# A minibinder for a DUF1993 protein from Pleosporales

A phenylalanine lies on one helix of the target, a DUF1993 domain-containing protein from Pleosporales, offering an aromatic face amid charged neighbours. A proline-bearing loop and a stretch of strands complete the site, which a helical minibinder of 77 residues spans.

Target sequence: MTTAISFRDLALSPLLQGLRNVHHIISKGQAHAAAQSHDPNDYLNASLHPDMKDFIYQIQRFTDAAKFAPVRVNPANPSISLPDTEKTFEECLARVEKVIKYLESIEVGSFEGREKEEVVMKNGGSEWKFTALEYVMTVVHPNFWFHVTTTYAILRMKGVDIGKMDFLKGKQA

Starting binder: QGVKIRPDMTPEELYDKASDLLSNFGPEANSAEILKLLDELIKRAGPDSEYVQSLVRHFYRERGYSDEQIEAILAAL

Predicted complex (target, then binder):
């Protein structure tokens, strides 16, 4: 018997795949900088434009986007702390790994039946109200992919040998 | 109204509540609540703590402050 699509899997499986793939991409960036004898800070502090934030910031934002989803869908889920302290490739990779482990730990049942639960986000003096499903589909995933893609683009701009297959397949590429 | 702060909240718990409010959209969202949490975090963990440093940097970066401005703010805590 085929059951309905699991809300937990719909919400979290794309984030887990993206986190594993971007971990691979960041690792290639680190290896490239080392192979070229480049200062790692030339990558870590790079941005696509002066008014965009740097590489480290992108990683901090997509890991935040991923980590808040379980708690906002179900406040009974555990949370984790991710202070913005990273200064090295190793620390960025460790942050991604921590979020992967966290999402893997989220019980399947914790999302069950919560698709229509209200999530409220403030924007200036206004409130934006979503169902949990809308929040995942229209906020969490787009925000996550914006920062993951920006992370990829910064490394590609710096000459790292990565492409669409690294982005879609990660290590399987 | 606003955020509630318990006497037994750890620096980690204070930081996590503030970080959650910071992940909302738009500049200045939840600023009063976040600053209340920051004030208490400074009192319980000290201005040099990793949690205070991270929260101040994140809060002001989202509001468009330069690194130089942020370091001046941190120095004044």
């Amino acid at each position: 018997m085929t059951t309905a699509i699991s809300f937990r899997d719909l919400a979290l499986s794309p984030l887990l795949q993206g986190l594993r793939n971007v971990h691979h991409i960041i690792s290639k960036g680190q290896a490239h900088a080392a192979a070229q004898s480049h200062d790692p800070n030339d990558y870590l502090n790079a941005s696509l434009h002066p008014d965009m934030k740097d590489f480290i910031y992108q990683i901090q934002r997509f890991t935040d986007a991923a980590k808040f989803a379980p708690v906002r869908v179900n406040p009974a889920n555990p949370s984790i702390s991710l202070p913005d302290t990273e200064k090295t490739f190793e620390e960025c990779l460790a942050r991604v790994e921590k979020v992967i482990k966290y999402l893997e730990s989220i019980e399947v049942g914790s999302f069950e039946g919560r698709e229509k639960e209200e999530v409220v986000m403030k924007n200036g003096g206004s409130e934006w109200k979503f169902t949990a499903l809308e929040y995942v589909m229209t906020v969490v995933h787009p925000n996550f992919w914006f920062h993951v893609t920006t992370t990829y683009a910064i490394l590609r701009m710096k000459g790292v040998d990565i492409g669409k297959m690294d982005f879609l397949k990660g290590k399987q590429a | 109204q606003g955020v509630k702060i318990r006497p037994d909240m750890t620096p980690e718990e204070l930081y996590d509540k503030a970080s959650d409010l910071l992940s909302n959209f738009g500049p200045e969202a939840n600023s009063a609540e976040i600053l209340k949490l920051l004030d208490e975090l400074i009192k319980r963990a000290g201005p040099d703590s990793e949690y205070v440093q991270s929260l101040v940097r994140h809060f002001y970066r989202e509001r468009g402050y330069s690194d130089e401005q942020i370091e001046a703010i941190l120095a004044a805590l």

All structures and binding changes here are computed, and none has been observed in an experiment. Each design edits the binder and is compared with the reference, the best design up to that point, beginning with the starting binder.

## Val24, Trp30 and Leu50

The first design has valine in place of Asn24, tryptophan in place of Asn30 and leucine in place of Glu50. The two loop asparagines rest against the target's Met121 and Lys122 respectively, and Glu50, in the binder's third helix, meets the target's Thr85.

Predicted binding is greatly reduced, and no reliable complex emerges. Three polar side chains have turned hydrophobic together, so none can be singled out.

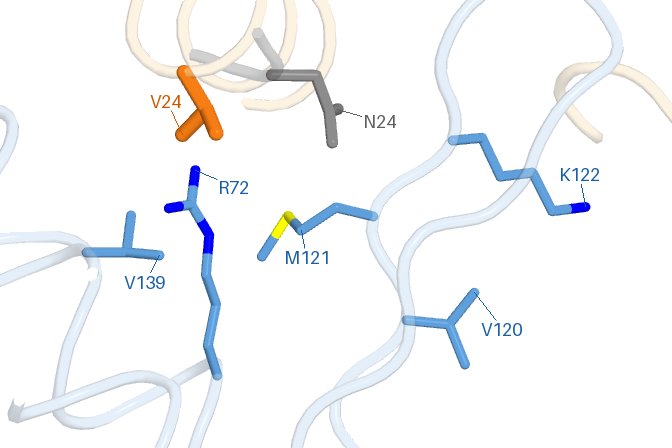
Valine in place of Asn24 near the target's Arg72, Met121 and Lys122, with the old side chain gray, the new one orange and the target blue. In every panel, a dashed line is a polar contact in that particular model; the discussion ignores those that don't recur across predictions.

## Trp33 and Asn50

Tryptophan goes in place of Glu33, a second-helix residue that forms a salt bridge with the target's Lys122. Asparagine in place of Glu50 changes the neighbour of the target's Thr85.

Again predicted binding is sharply reduced, with the binder's position uncertain. Losing the bridge, adding a bulky ring or shortening residue 50 could each contribute.

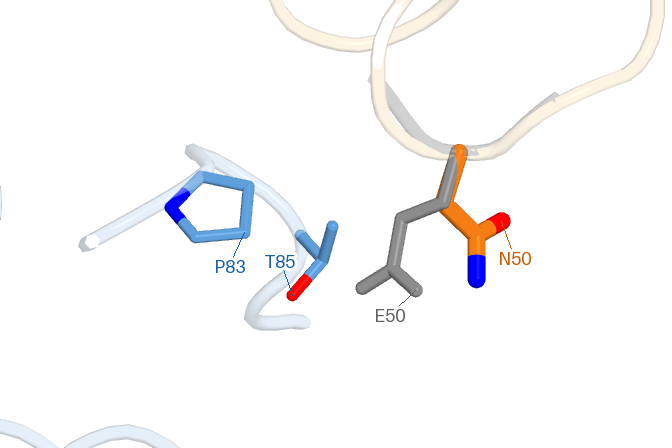
Asparagine in place of Glu50, overlaid on the reference pose beside the target's Pro83 and Thr85.

## Ile19 and Phe50

This design has isoleucine in place of Ser19, which grazes the target's Phe68 from the first helix, and phenylalanine in place of Glu50, against the target's Thr85.

The pair leaves predicted binding much reduced and the docking unresolved. Hydrophobic bulk helps only where it fits, and either side chain may be too large.

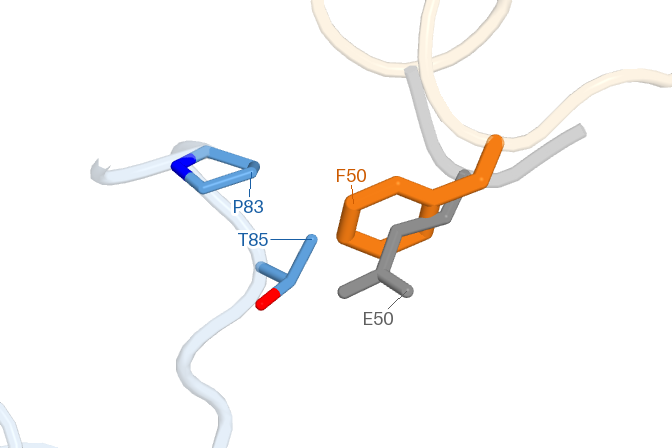
Phenylalanine in place of Glu50, with the target's Pro83 and Thr85.

## Asp50 and Asn54

Aspartate in place of Glu50, beside the target's Thr85, comes with asparagine in place of Ser54. That serine lies against the target's Pro83 and Asp84 and hydrogen-bonds to the latter's backbone.

Predicted binding is heavily reduced, without a dependable pose. The larger asparagine may crowd this close approach, though the aspartate could equally be responsible.

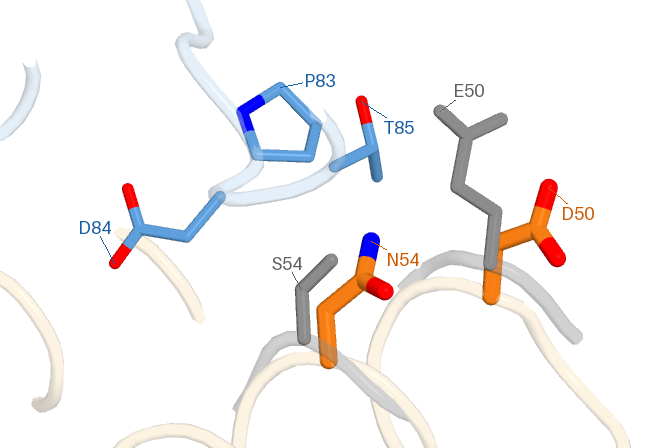
Asparagine in place of Ser54 and aspartate in place of Glu50, along the target's Pro83, Asp84 and Thr85.

## Lys15 and Thr23

Here the binder has lysine in place of Tyr15, whose ring leans on the target's Pro83, and threonine in place of Ser23, which touches the target's Phe68 and hydrogen-bonds to its Arg72.

The result is greatly reduced predicted binding and no trustworthy complex. Aromatic rings pair well with proline, so losing the tyrosine is a plausible cause, but it is not tested alone.

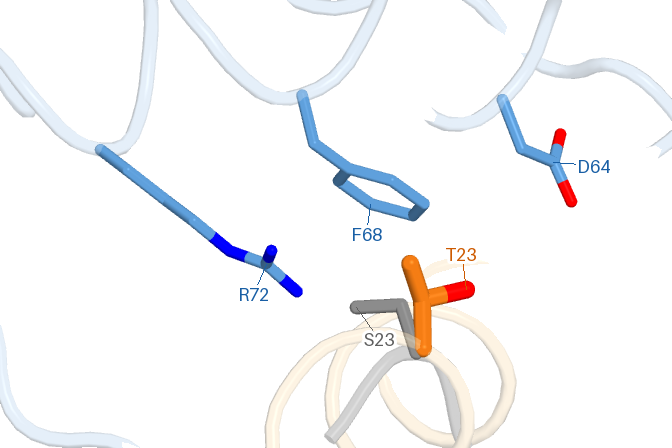
Threonine in place of Ser23, overlaid on the reference pose near the target's Asp64, Phe68 and Arg72.

## Arg58

The only edit is arginine in place of His58, a third-helix residue that sits against the target's Arg61.

Predicted binding is improved, and this design becomes the reference. Arg58 still lies against the target's Arg61 but also forms a salt bridge with its Asp64, which probably outweighs the closeness of like charges. The binder's Tyr15 and Asn30 gain hydrogen bonds to the target's backbone, while its Glu33 loses the bridge to Lys122.

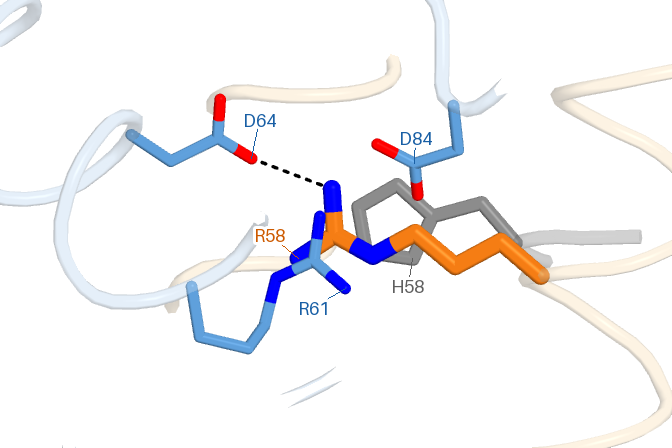
Arginine in place of His58, among the target's Arg61, Asp64 and Asp84.

## Thr19

Threonine in place of Ser19 adds a methyl group to a residue that brushes the target's Asp64 and Phe68.

Predicted binding is reduced, so the serine stays. The threonine only skims Phe68 and no longer reaches Asp64, a small difference that does not clearly explain the result.

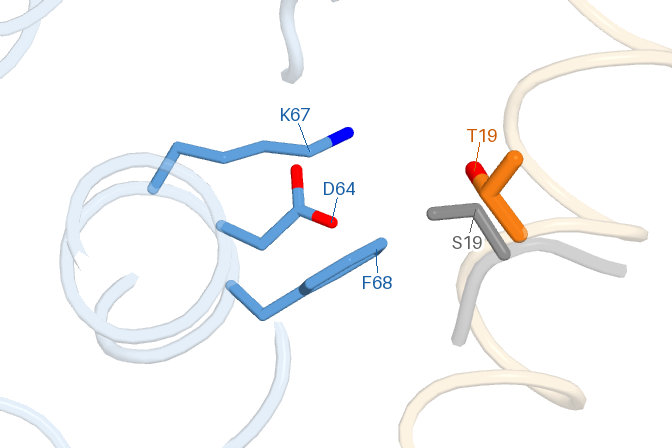
Threonine in place of Ser19, facing the target's Asp64, Lys67 and Phe68.

## Tyr25 and Asp58

This design has tyrosine in place of Phe25, a loop residue nestled against the target's Met121, Asn123 and Trp128. It also has aspartate in place of Arg58, which bridges to the target's Asp64 beside Arg61.

Predicted binding is severely reduced, and the pose becomes uncertain. Aspartate might seem a match for Arg61, but it would also face the acidic Asp64. The tyrosine's hydroxyl may add a separate cost.

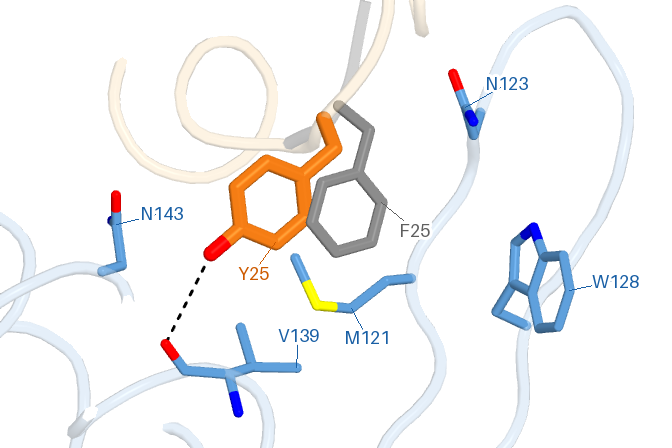
Tyrosine in place of Phe25, near the target's Met121, Asn123, Trp128 and Val139.

## Phe58

Phenylalanine in place of Arg58 is the sole edit, removing the side chain that touches the target's Arg61 and pairs with its Asp64.

This is enough to leave predicted binding greatly reduced, with no convincing complex. A ring can stack on arginine but cannot form a salt bridge. Since histidine is tolerated here, the likely problem is a wholly nonpolar group among charged residues.

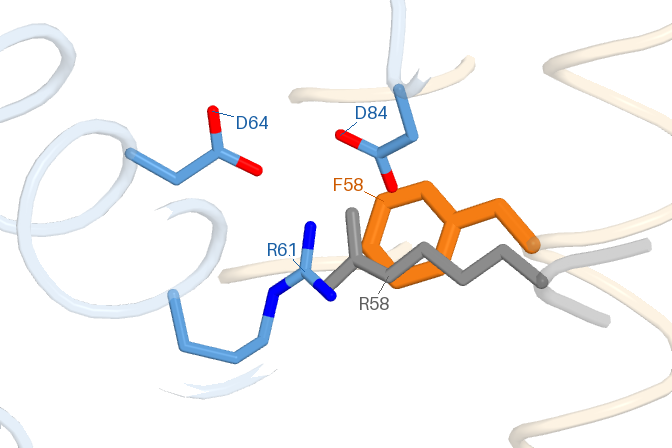
Phenylalanine in place of Arg58, with the target's Arg61, Asp64 and Asp84.

## Asp12 and Val50

Aspartate goes in place of Glu12, which rests on the target's Ser81 from the first helix, and valine in place of Glu50, which rests on its Thr85.

With these edits predicted binding is improved, and both enter the reference. Val50 keeps the Thr85 contact, whereas Asp12 scarcely reaches Ser81. The binder's Asp16 gains a hydrogen bond to the target's Ser79, and its Ser54 loses the one to Asp84. Compact valine may suit threonine's methyl group, but no substitution at position 50 is tested alone.

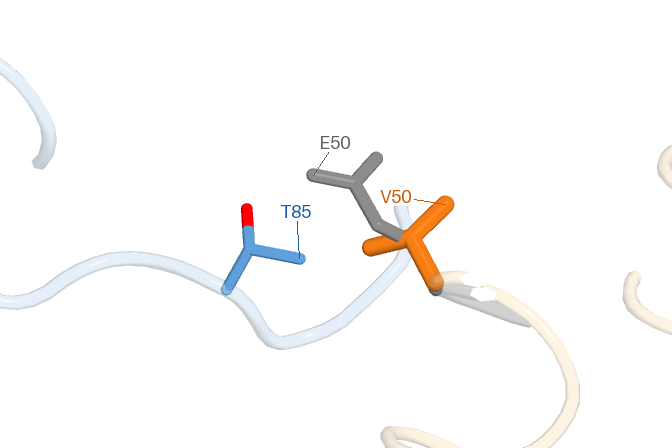
Valine in place of Glu50, next to the target's Thr85.

## Asn20, Met22 and Asp24

The edits are asparagine in place of Asp20, methionine in place of Leu22 and aspartate in place of Asn24. Asp20 touches the target's Phe68 and holds its Arg72 by a salt bridge and a backbone hydrogen bond. Leu22 has no lasting target contact, while Asn24 touches the target's Met121 and hydrogen-bonds to the backbone of Lys122.

Predicted binding is improved, and all three are carried forward. Asp24 takes over the Arg72 bridge while staying on Met121. Asn20 keeps Phe68 and hydrogen-bonds to Arg72, and Met22 makes no steady contact. The relocated charge may seat the loop better, as the binder's Ala29 now forms a backbone hydrogen bond with the target's Gly124. Farther off, the binder's Glu62 gains a bridge to Arg61.

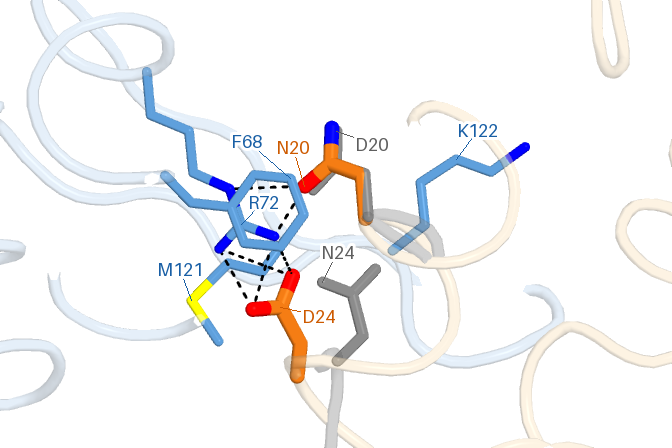
Asparagine in place of Asp20 and aspartate in place of Asn24, with the target's Phe68, Arg72, Met121 and Lys122.

## Ala20 and Ser29

Alanine in place of Asn20 trims the residue that touches the target's Phe68 and hydrogen-bonds to its Arg72. Serine in place of Ala29 alters one that meets the target's Asn123 and the backbone of Gly124.

Predicted binding is essentially unchanged, and the reference stands. Ala20 retains Phe68 but gives up Arg72, while Ser29 adds a hydrogen bond to Asn123. That gain may offset the losses, which include the binder's Asp16 bond to Ser79 and its Glu62 bridge to Arg61.

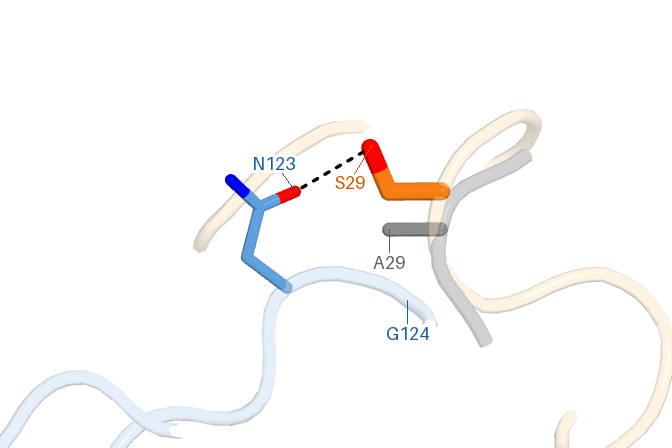
Serine in place of Ala29, beside the target's Asn123 and Gly124.

## Thr19 and Pro23

Threonine in place of Ser19 returns, now with proline in place of Ser23. In the reference, Ser19 brushes the target's Asp64 and Phe68, and Ser23 lies against Phe68.

The combination gives improved predicted binding and becomes the reference. Thr19 now sits firmly on Phe68, and Pro23 meets the target's Met121 and Asn123. The binder's Asp24 adds contacts with the target's Tyr135 and Val139, and its Tyr15 with Leu82, although Phe25 and Ala29 give up some of theirs.

Threonine alone reduced predicted binding in an earlier reference, so context appears to matter. Proline restricts the backbone and may reshape the loop, leaving Phe68 to the threonine.

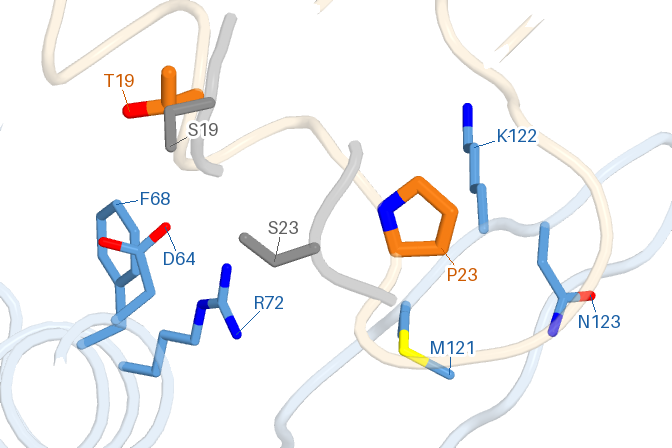
Proline in place of Ser23 and threonine in place of Ser19, with the target's Phe68, Met121 and Asn123.

## Ser16, Gln24 and Arg62

This design has serine in place of Asp16, glutamine in place of Asp24 and arginine in place of Glu62. The old residues form salt bridges with the target's Lys67, Arg72 and Lys53, and hydrogen bonds with its Ser79, Tyr135 and Tyr57, respectively.

Predicted binding is greatly reduced, and no pose is credible. Stripping these acids from a basic surface is the likely reason, perhaps compounded by Arg62 repelling Lys53.

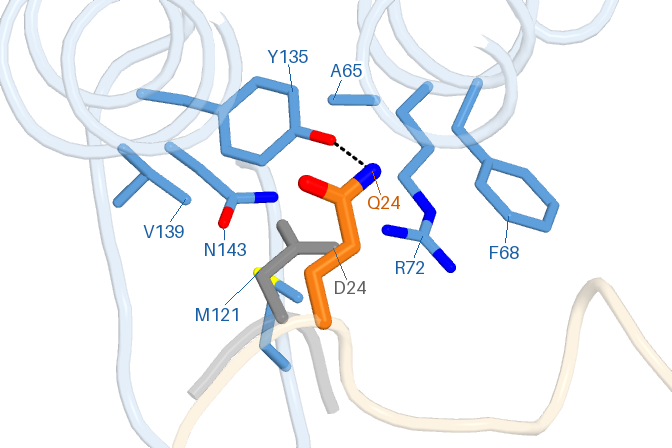
Glutamine in place of Asp24, near the target's Arg72, Met121, Tyr135 and Val139.

## Tyr25, Gly29 and Asp62

The binder takes tyrosine in place of Phe25, glycine in place of Ala29 and aspartate in place of Glu62. Phe25 lies against the target's Met121, Trp128 and Val139 and makes a backbone hydrogen bond to Asn123. Ala29 covers the target's Lys122 through Gly124, and Glu62 engages its Lys53 and Tyr57.

Predicted binding is much reduced. Tyr25 keeps Trp128 and Val139 but loses Met121 and Asn123, and Gly29 makes only glancing contact. Asp62 loses the Lys53 bridge and hardly reaches Tyr57, suggesting that length matters as well as charge. The binder's Pro23 and Pro27 also shed contacts, so the loop probably loosens.

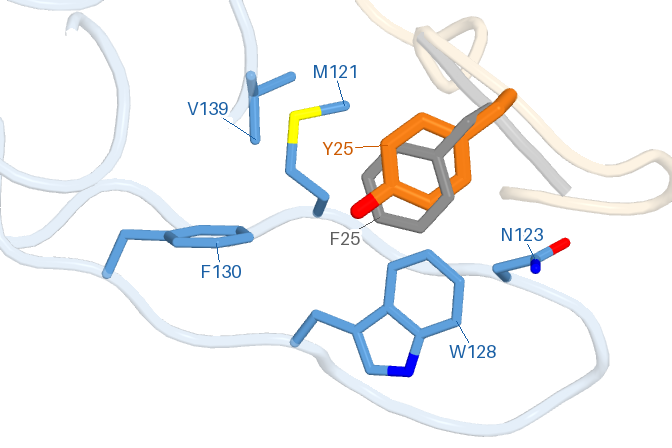
Tyrosine in place of Phe25, among the target's Met121, Asn123, Trp128 and Val139.

## Tyr12, Ser24 and Asn25

The edits are tyrosine in place of Asp12, serine in place of Asp24 and asparagine in place of Phe25. Asp12 just reaches the target's Ser81, Asp24 bridges to its Arg72, and Phe25 rests on its Met121, Trp128 and Val139.

Predicted binding is sharply reduced, with no reliable docking. The loop probably suffers from losing its charged and hydrophobic anchors together, though Tyr12 may contribute.

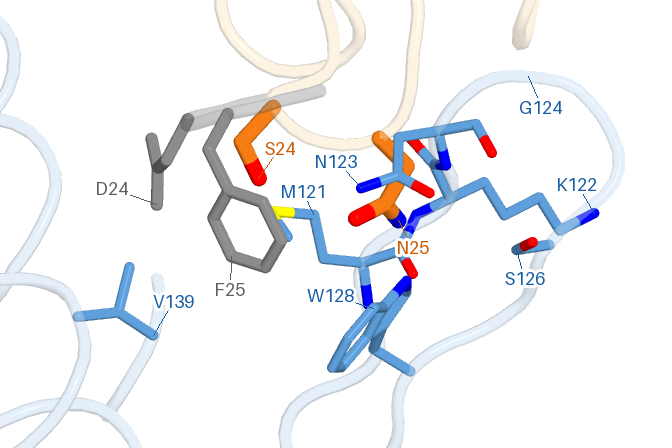
Serine in place of Asp24 and asparagine in place of Phe25, overlaid on the reference pose by the target's Met121, Trp128 and Val139.

## What this target wants from a binder

The best design is the one that introduces Thr19 and Pro23, carrying forward Asp12, Asn20, Met22, Asp24, Val50 and Arg58. Its predicted binding is greatly improved over the start, and its interface is modelled with confidence.

Final binder: QGVKIRPDMTPDELYDKATNLMPDFGPEANSAEILKLLDELIKRAGPDSVYVQSLVRRFYRERGYSDEQIEAILAAL

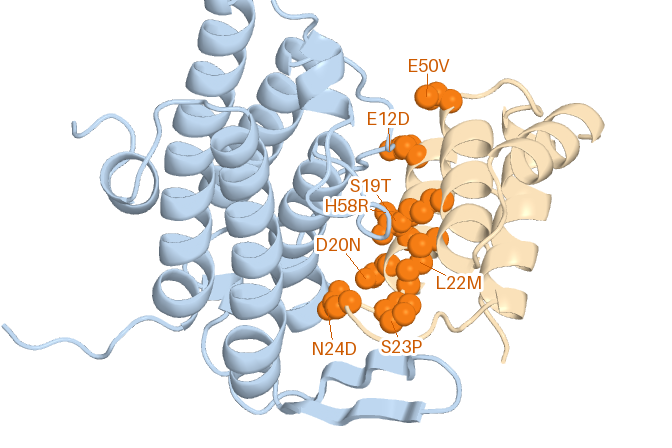
The whole final complex, with the target pale blue, the binder pale orange and side chains that differ from the start as orange spheres.

The predictions favor acids at binder positions 16, 24 and 62, facing the target's Lys67, Arg72 and Lys53, with glutamate's reach at 62. At 58 they favor arginine, which in the final complex bridges to the target's Asp64 and Asp84. This is the one gain traced to a single edit.

Between the charges, they favor close-fitting surfaces: the binder's Phe25 on the target's Met121, Trp128 and Val139, its Tyr15 and Tyr51 on Pro83, and compact Val50 and Ser54 along the same target loop. Binder Thr19 and Asn20 cover the target's Phe68, with the threonine favored only alongside Pro23. Binder residues 27 and 28 add backbone hydrogen bonds to the target's Gly124.

The clearest thing to avoid is a nonpolar ring at 58. On the weaker evidence of combined edits, the predictions also disfavor an acid at 58, a polar group at 25, large hydrophobic residues at 50, and removal of the acids that meet the target's basic side chains.